Client: My target is a PAS domain-containing protein from Selenomonas sp. The site for my nanobody spans helices, strands and the loops between them.

Target: MHQADGRILYANDALVTLFGCKTAEAFRTFSKGKASTLIHPDDKARVKAALAAQSSAKDTTATTRCRIVTQDGTTKHVCIITRQVPDEERGVVSYSVIVEEENMA

Starting nanobody: QVQLQESGGGLVQTGGSLRLSCKASGRLSDNYAVAWSRQAPGKQREFVASIRWGSGNTYYSGSVKGRFTVSRDNAKETVYLQMNDLKPEDSAVYYCAAYNPALGFLFGPDEYYWGRGTQVTVSS

This is the structural model for those sequences.
């Protein structure tokens, strides 16, 4: 059913740590299986609109900046980098990478 | 909101052909994809083919490539699935869906529209 559900979120140790979680299980519980909950409430509508607007060009990398909310309630600034690609098992899907920006200053 | 209606299913013999239609009740933006998937009894739903509404680019699963063709008619807000050289393993309920791939797992569920399905049965 969820052909475009983008099962490609970096769920490695760096992602788990970014949200203040100790384990991948804690991260899954924190997010409650609903990835939109990771985005700061005040940024959700803007991020959704920006993603929806950027999709037509083939193999175009889209970049969106927003805030996320960690498990302990801390706000972090991140860059979400998204690329649409075809997949023989799922149709057209998105890959997303989340990069924390405050560590670059 | 977009509503989707599949039609064209039925009973056909092995080696035969069918054309399925998926008509959208609303306008689809250029950013949307329309995908066909299918589900046989006791099996997981699987991707069949898709087309990007704006560009017309098509994508196929390996199991149907070369036998099935997806196309669109912009004037009728309709997507077609031409199925040739049908085999008994193609028997399933076929669903069409419309979605914006750019929304991904973050927001994809908010704008994922799908139909009720049409049955295709391929006899030996």
């Amino acid at each position: 059913m969820h052909q475009a559900d983008g099962r490609i979120l970096y769920a490695n140790d760096a992602l788990v740590t970014l949200f203040g979680c100790k384990t991948a299980e804690a991260f899954r519980t924190f997010s409650k299986g609903k990835a939109s909950t990771l985005i700061h409430p005040d940024d959700k509508a803007r991020v959704k609109a920006a993603l929806a607007a950027q999709s037509s060009a083939k193999d175009t990398t889209a970049t969106t900046r927003c805030r996320i909310v960690t498990q302990d309630g801390t706000t972090k600034h991140v860059c979400i980098i998204t690329r649409q690609v075809p997949d023989e098992e799922r149709g057209v899907v998105s890959y997303s990478v989340i990069v924390e920006e405050e560590n670059m200053a | 909101q977009v509503q989707l209606q599949e039609s064209g299913g039925g009973l056909v013999q092995t080696g035969g052909s069918l054309r399925l239609s998926c008509k959208a009740s609303g306008r689809l933006s250029d950013n949307y994809a329309v995908a066909w998937s299918r589900q046989a009894p006791g099996k997981q739903r699987e991707f069949v083919a898709s087309i990007r509404w704006g560009s017309g680019n098509t994508y196929y699963s390996g199991s149907v490539k070369g036998r099935f063709t997806v196309s669109r008619d912009n004037a009728k807000e309709t997507v077609y699935l031409q199925m040739n050289d049908l085999k008994p393993e193609d028997s399933a309920v076929y669903y069409c869906a419309a979605y914006n791939p750019a929304l991904g797992f973050l927001f994809g569920p908010d704008e994922y529209y799908w139909g009720r399905g049409t049955q295709v049965t391929v006899s030996s």

Consultant: The structures are computed rather than measured, as is every verdict on whether binding rises, falls or holds. Numbering runs sequentially along each chain, without an antibody scheme.

Client: If we make Gly104Ala/Phe105Asp in CDR3, do we lose affinity?

Consultant: No, we are predicted to gain it. Phe105 rests against target Gly6, Ala35 and Ser96, while Gly104 only grazes the site. In the mutant the pose shifts, and both new residues form backbone hydrogen bonds with target Gly6. Asp105 also touches target Gln3 and hydrogen-bonds to Ser94, so a small polar group may suit this spot. The pair shares the credit, and this mutant becomes our template, the best design so far.

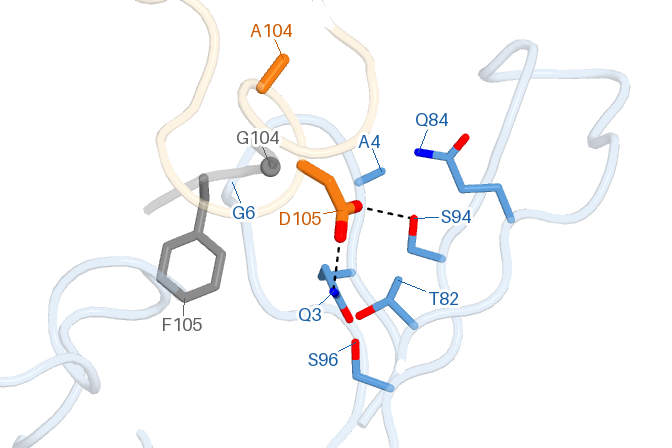
Gly104Ala/Phe105Asp, with the old binder laid onto the new pose, showing old side chains in gray, new ones in orange, and target residues including Gln3, Gly6 and Ser94 in blue. Each close-up shows one of several predicted models, with close polar atoms joined by dashes; the text follows the consensus of the predictions, so the two can differ.

Client: Should Asp105Leu go into the affinity-maturation round?

Consultant: No; it is predicted to undermine binding. Leucine is similar in size, but its side chain cannot hydrogen-bond to target Ser94. That explanation is an inference, since the mutant has no reliable pose.

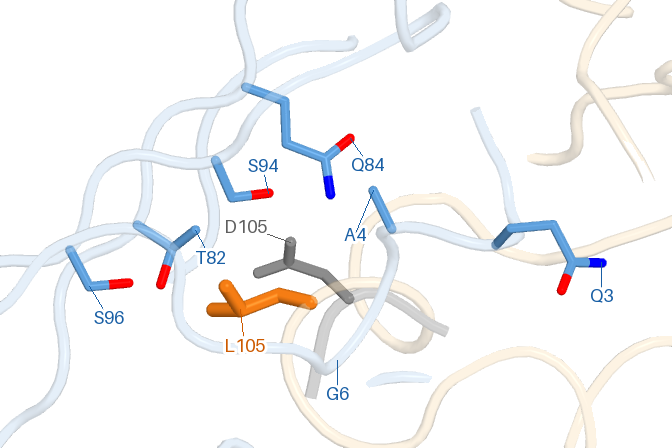
Asp105Leu beside target Gln3, Gly6 and Ser94.

Client: I'm tempted to drop Tyr99Arg/Pro101Arg/Ala104Gly/Asp105Phe from the panel. Would I miss a better binder?

Consultant: No, drop it; predicted binding declines sharply, and its placement is uncertain. Binder Tyr99 and Pro101 have little contact to lose, but the other two substitutions undo the pair that bonds to target Gly6. The arginines may add harm of their own.

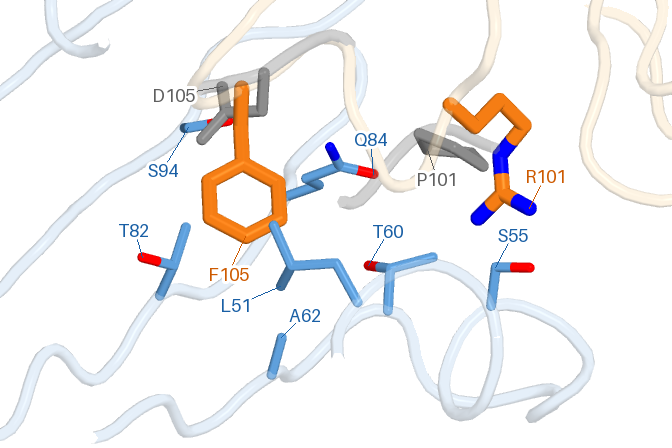
Asp105Phe and Pro101Arg near target Leu51, Thr82, Gln84 and Ser94.

Client: Up, down, or flat: binding after Ser55Lys/Asn100Arg?

Consultant: Flat, by prediction. Binder position 55 goes from no steady contact to brushing target Lys58 and Asp59. Asn100 hydrogen-bonds to the backbone of target Leu51, and Arg100 to that of Ala52, which looks like an even trade. The template stays.

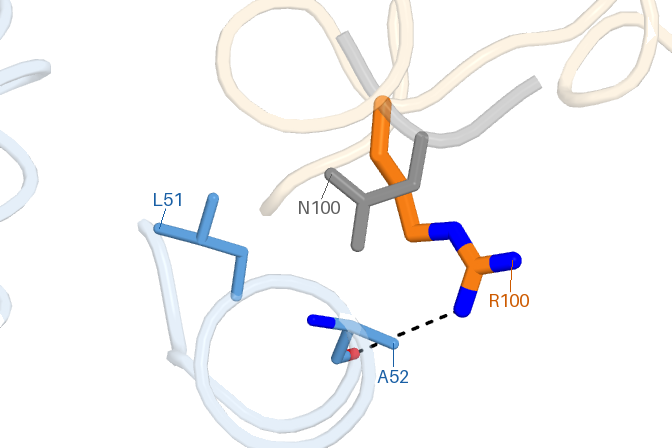
Asn100Arg beside target Leu51 and Ala52.

Client: Does Tyr112Lys cost us affinity?

Consultant: No, computed affinity rises. The tyrosine's hydrogen bond to target Asp5 becomes a salt bridge, so pairing opposite charges probably helps. Binder Pro109 also settles against that aspartate, and Leu106 against target Ala35. Lys112 joins the template.

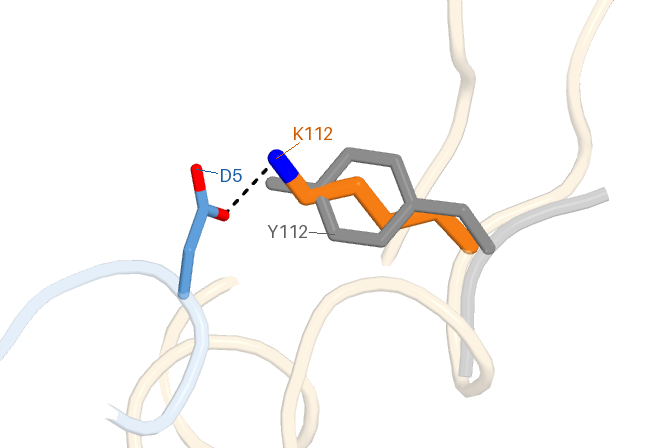
Tyr112Lys beside target Asp5.

Client: Does Gly54Asn/Phe107Pro belong in the maturation round?

Consultant: No; modelled binding is far weaker, with no dependable pose. Binder Gly54 hardly reaches target Ala57, whereas Phe107 lies against target Ser36, Ile39, Lys44, Val47 and Lys48. Proline removes that broad ring and constrains the backbone, making it the likelier culprit, though the two substitutions aren't separated.

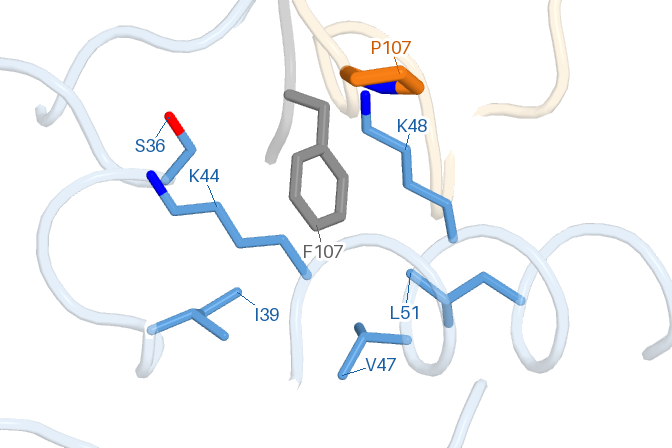
Phe107Pro laid onto the template's pose, near target Ile39, Lys44, Val47 and Lys48.

Client: Would skipping Arg52Thr mean missing a better binder?

Consultant: No, it is expected to bind about the same. In CDR2, Arg52 only skims target Gln84, and threonine makes no lasting contact, so little seems to be at stake. We keep arginine.

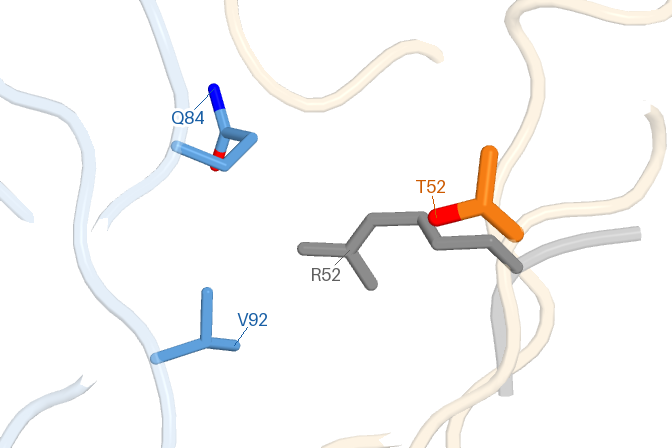
Arg52Thr near target Gln84 and Val92.

Client: Which way does binding go after Ala102Ile/Gly108Ala?

Consultant: Down, in the predictions. Both CDR3 positions start with glancing contacts. Ile102 then presses on target Leu51, Ala62, Thr82 and Gln84, and Ala108 on target Asp5. The added contacts don't explain the loss; perhaps the loop needs small residues to hold its shape.

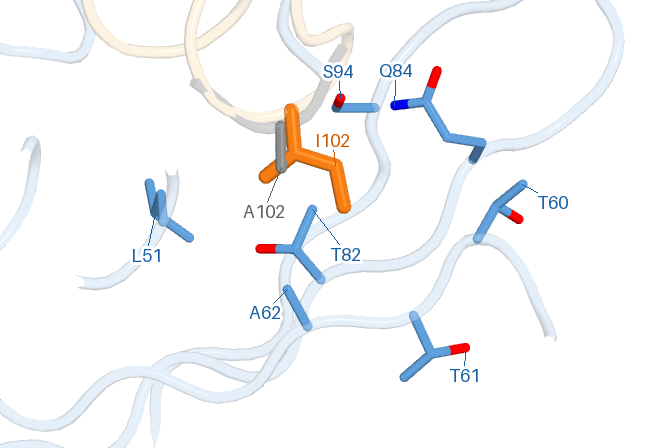
Ala102Ile among target Leu51, Ala62, Thr82 and Gln84.

Client: If we make Asp105Leu now that Lys112 is present, do we lose affinity?

Consultant: Yes, predicted affinity falls. Leucine keeps the backbone bond to target Gly6 and touches Gln84, Val92 and Val93, but gives up aspartate's hydrogen bonds to target Ser94 and the Asp5 backbone. Those bonds seem worth more than the new packing, even though Asp105 sits near the like charge of target Asp5.

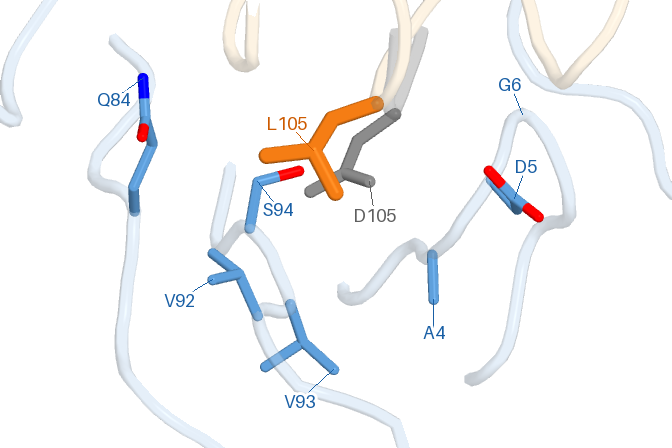
Asp105Leu among target Asp5, Gly6, Val92 and Ser94.

Client: Should Asp30Tyr go into the round?

Consultant: Yes; it is predicted to boost binding. In CDR1, Asp30 simply touches target Ala57. Tyrosine lies against target Ser56 and Lys58 and makes a backbone hydrogen bond with target Ser55. Binder Asn31 gains bonds to the target backbone at Ala57 and Asp59, suggesting that CDR1 as a whole seats better. Tyr30 is carried forward.

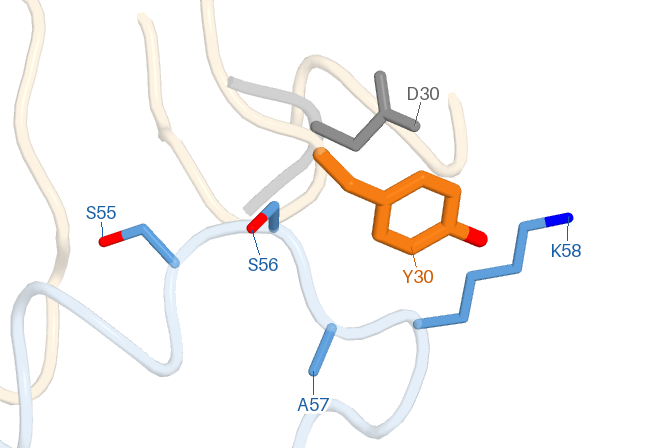
Asp30Tyr beside target Ser55, Ser56, Ala57 and Lys58.

Client: Suppose I drop Asp105Phe/Pro109Ile. Do I miss a better binder?

Consultant: No, computed binding declines steeply. Position 109 swaps packing on target Asp5 for a backbone hydrogen bond to it. Phe105 meets target Leu51, Thr82 and Ser94 but loses aspartate's hydrogen bonds, while some CDR1 contacts slip. This fits a need for polarity at 105, although Ile109 may contribute.

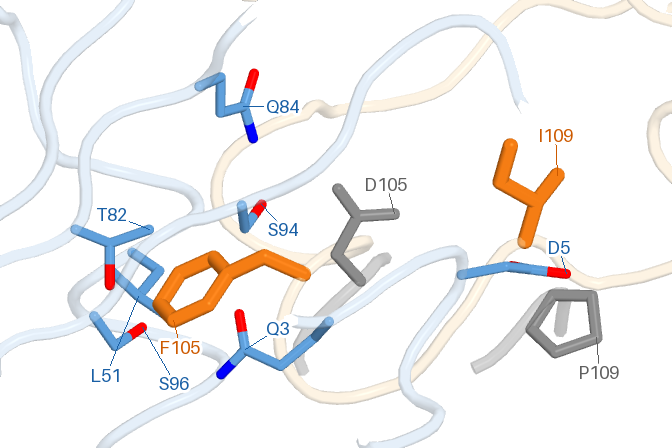
Asp105Phe/Pro109Ile near target Asp5, Leu51, Thr82 and Ser94.

Client: Up, down, or flat after Asn31Lys/Leu103Phe/Asp105Asn/Phe107Ser?

Consultant: Far down, by prediction, and without a trustworthy pose. In the template, Asn31 and Asp105 supply hydrogen bonds, Leu103 leans on target Lys48 and Leu51, and Phe107 covers the neighboring helical surface. With all of these altered together, no single substitution can be blamed.

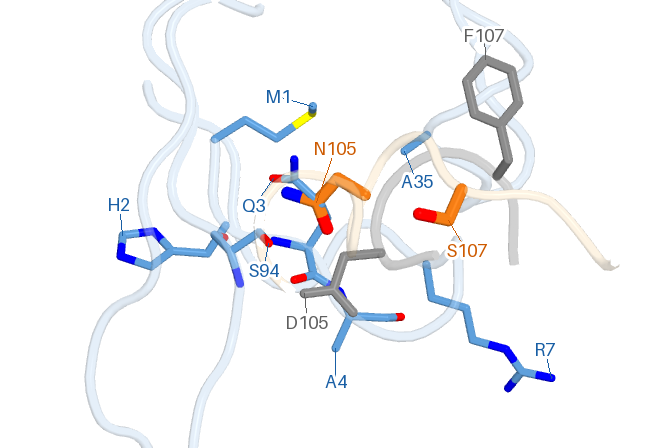
Asp105Asn and Phe107Ser laid onto the template's pose, with target Gln3, Ala4, Ala35 and Ser94.

Client: Do we lose affinity with Arg52Tyr?

Consultant: No, modelled affinity is kept. In this template Arg52 hydrogen-bonds to target Gln84; tyrosine instead rests against Gln84 and Val92. Together with the threonine result, that suggests a tolerant position. The template is unchanged.

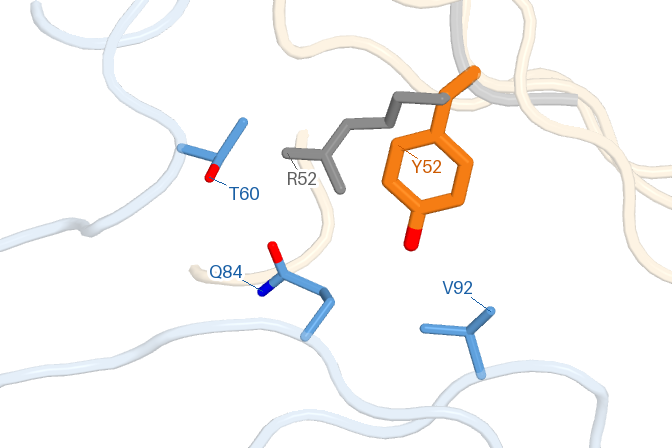
Arg52Tyr near target Thr60, Gln84 and Val92.

Client: Is Asn31Gln one for the maturation round?

Consultant: Optional; predicted binding seems unaffected. The longer amide keeps the same hydrogen bonds to the target backbone at Gln54, Ala57 and Asp59, and the main-chain bond with target Ser55 survives. Asn31 stays.

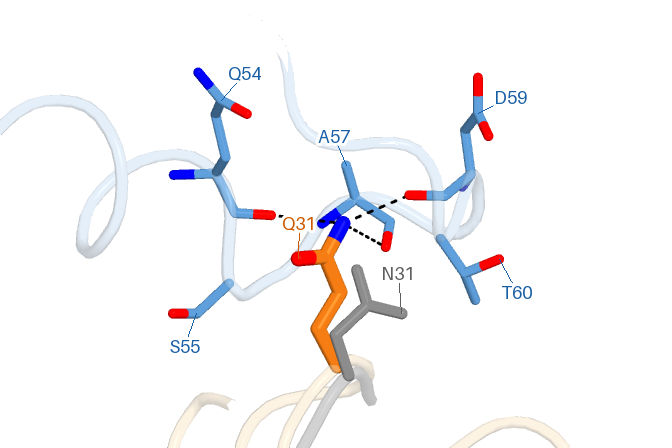
Asn31Gln beside target Gln54, Ser55, Ala57 and Asp59.

Client: I'm tempted to drop Ser29Tyr/Ala33Leu/Ser55Asp/Leu106Gln. Would I miss a better binder?

Consultant: Yes, keep it; it is predicted to bind better. Tyr29 extends serine's contact with target Ser55 to Ser56. Gln106 preserves leucine's contacts with target Ala35, Ser36 and Ile39 and adds a hydrogen bond to the Ala35 backbone. Binder positions 33 and 55 start without steady contacts; Leu33 just grazes target Val92, and Asp55 stays free. Tyr29 and Gln106 are plausible contributors, but neither is isolated, and all four enter the template.

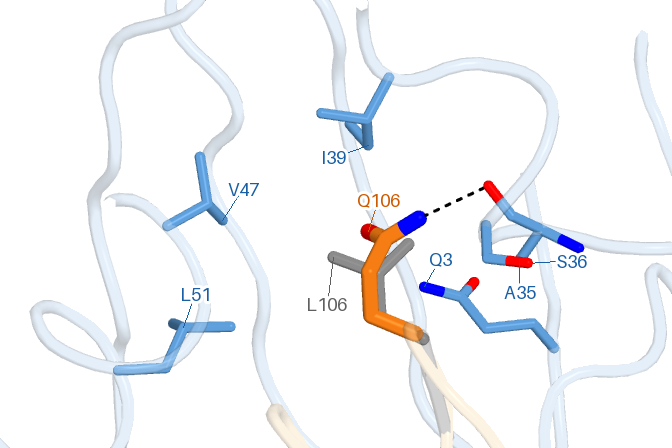
Leu106Gln beside target Ala35, Ser36 and Ile39.

Client: And binding after Tyr29Ser/Gly108Ala: up, down, or flat?

Consultant: Sharply down, as computed. Ser29 hydrogen-bonds to target Ser55 but loses the ring's packing, while Ala108, like glycine, scarcely meets target Asp5 and Gly6. Binder Asn100 also loses its bond to target Leu51, and Pro109 its contact with target Asp5. The local changes hardly explain so large a fall; CDR3 may be disturbed.

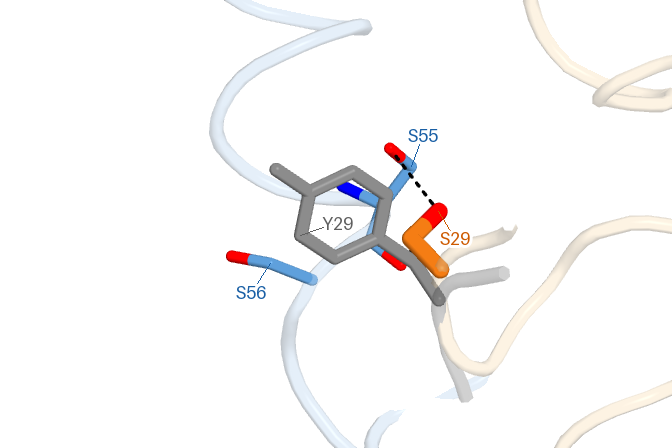
Tyr29Ser beside target Ser55 and Ser56.

Client: If we make Tyr59His/Gly108Tyr, does affinity suffer?

Consultant: Yes, predicted affinity falls a long way. Binder position 59 keeps target Val92 and trades Gly91 for Pro86. Tyr108 reaches target Ser36 and Lys48, away from glycine's place by Asp5 and Gly6. The pose shifts, and binder Ala104 loses its bond to Gly6. Bulk at 108 may displace the loop, though His59 could share the blame.

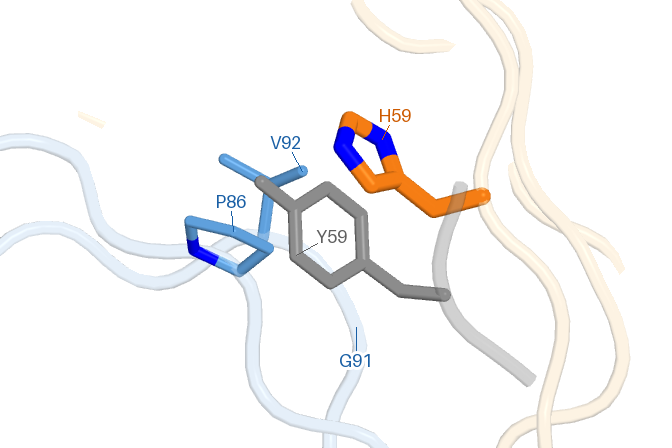
Tyr59His near target Pro86, Gly91 and Val92.

Client: Should Tyr29Phe/Ala104Lys/Asp105Asn/Gly108Ser go into the round?

Consultant: No; it is expected to undermine binding severely, and no convincing pose emerges. Phe29 retains a ring like the one that meets target Ser55 and Ser56. The others change residues beside target Gly6, adding bulk and removing a negative charge, which may disrupt the hydrogen bonds there.

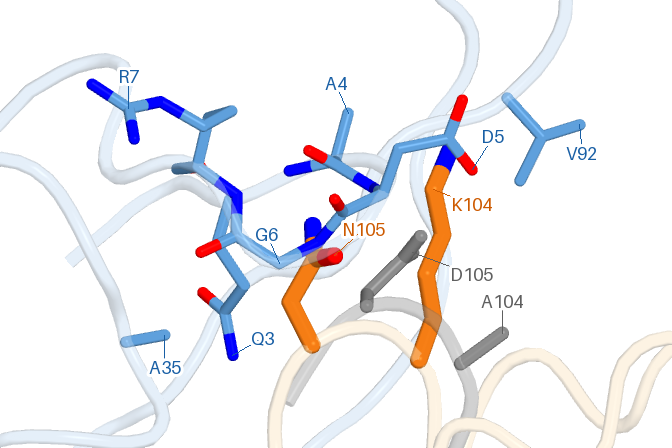
Asp105Asn and Ala104Lys laid onto the template's pose, near target Gln3, Asp5 and Gly6.

Client: Which design comes out best overall?

Consultant: The template carrying Ser29Tyr/Asp30Tyr/Ala33Leu/Ser55Asp/Gly104Ala/Phe105Asp/Leu106Gln/Tyr112Lys. It is predicted to bind far better than the start, with a confidently modelled interface.

Its sequence: QVQLQESGGGLVQTGGSLRLSCKASGRLYYNYLVAWSRQAPGKQREFVASIRWGDGNTYYSGSVKGRFTVSRDNAKETVYLQMNDLKPEDSAVYYCAAYNPALADQFGPDEKYWGRGTQVTVSS

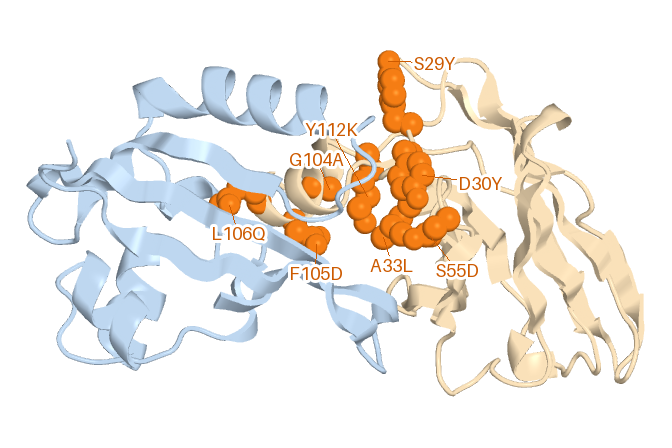
The final complex, with the target pale blue, the binder pale orange and side chains that differ from the start as orange spheres.

Client: So what does this target want from a binder?

Consultant: In CDR3, the predictions favor a small Ala104 and a polar Asp105, both bonding to the backbone of target Gly6, with the aspartate also engaging Ser94. They favor a positive Lys112 opposite target Asp5. Against the target's helices, the best design places hydrophobic Leu103 and Phe107 and the amide of Gln106, though their separate contributions are untested.

In CDR1, they favor aromatic Tyr30, probably Tyr29 too, and an amide at 31 along the target stretch from Gln54 to Asp59. Binder position 52 appears permissive.

They argue against hydrophobic replacements at 105. More tentatively, avoid replacing Phe107 or enlarging Gly108: every such mutant fares worse, though always alongside other substitutions. Extra packing alone does not reliably improve predicted binding, especially when it costs hydrogen bonds.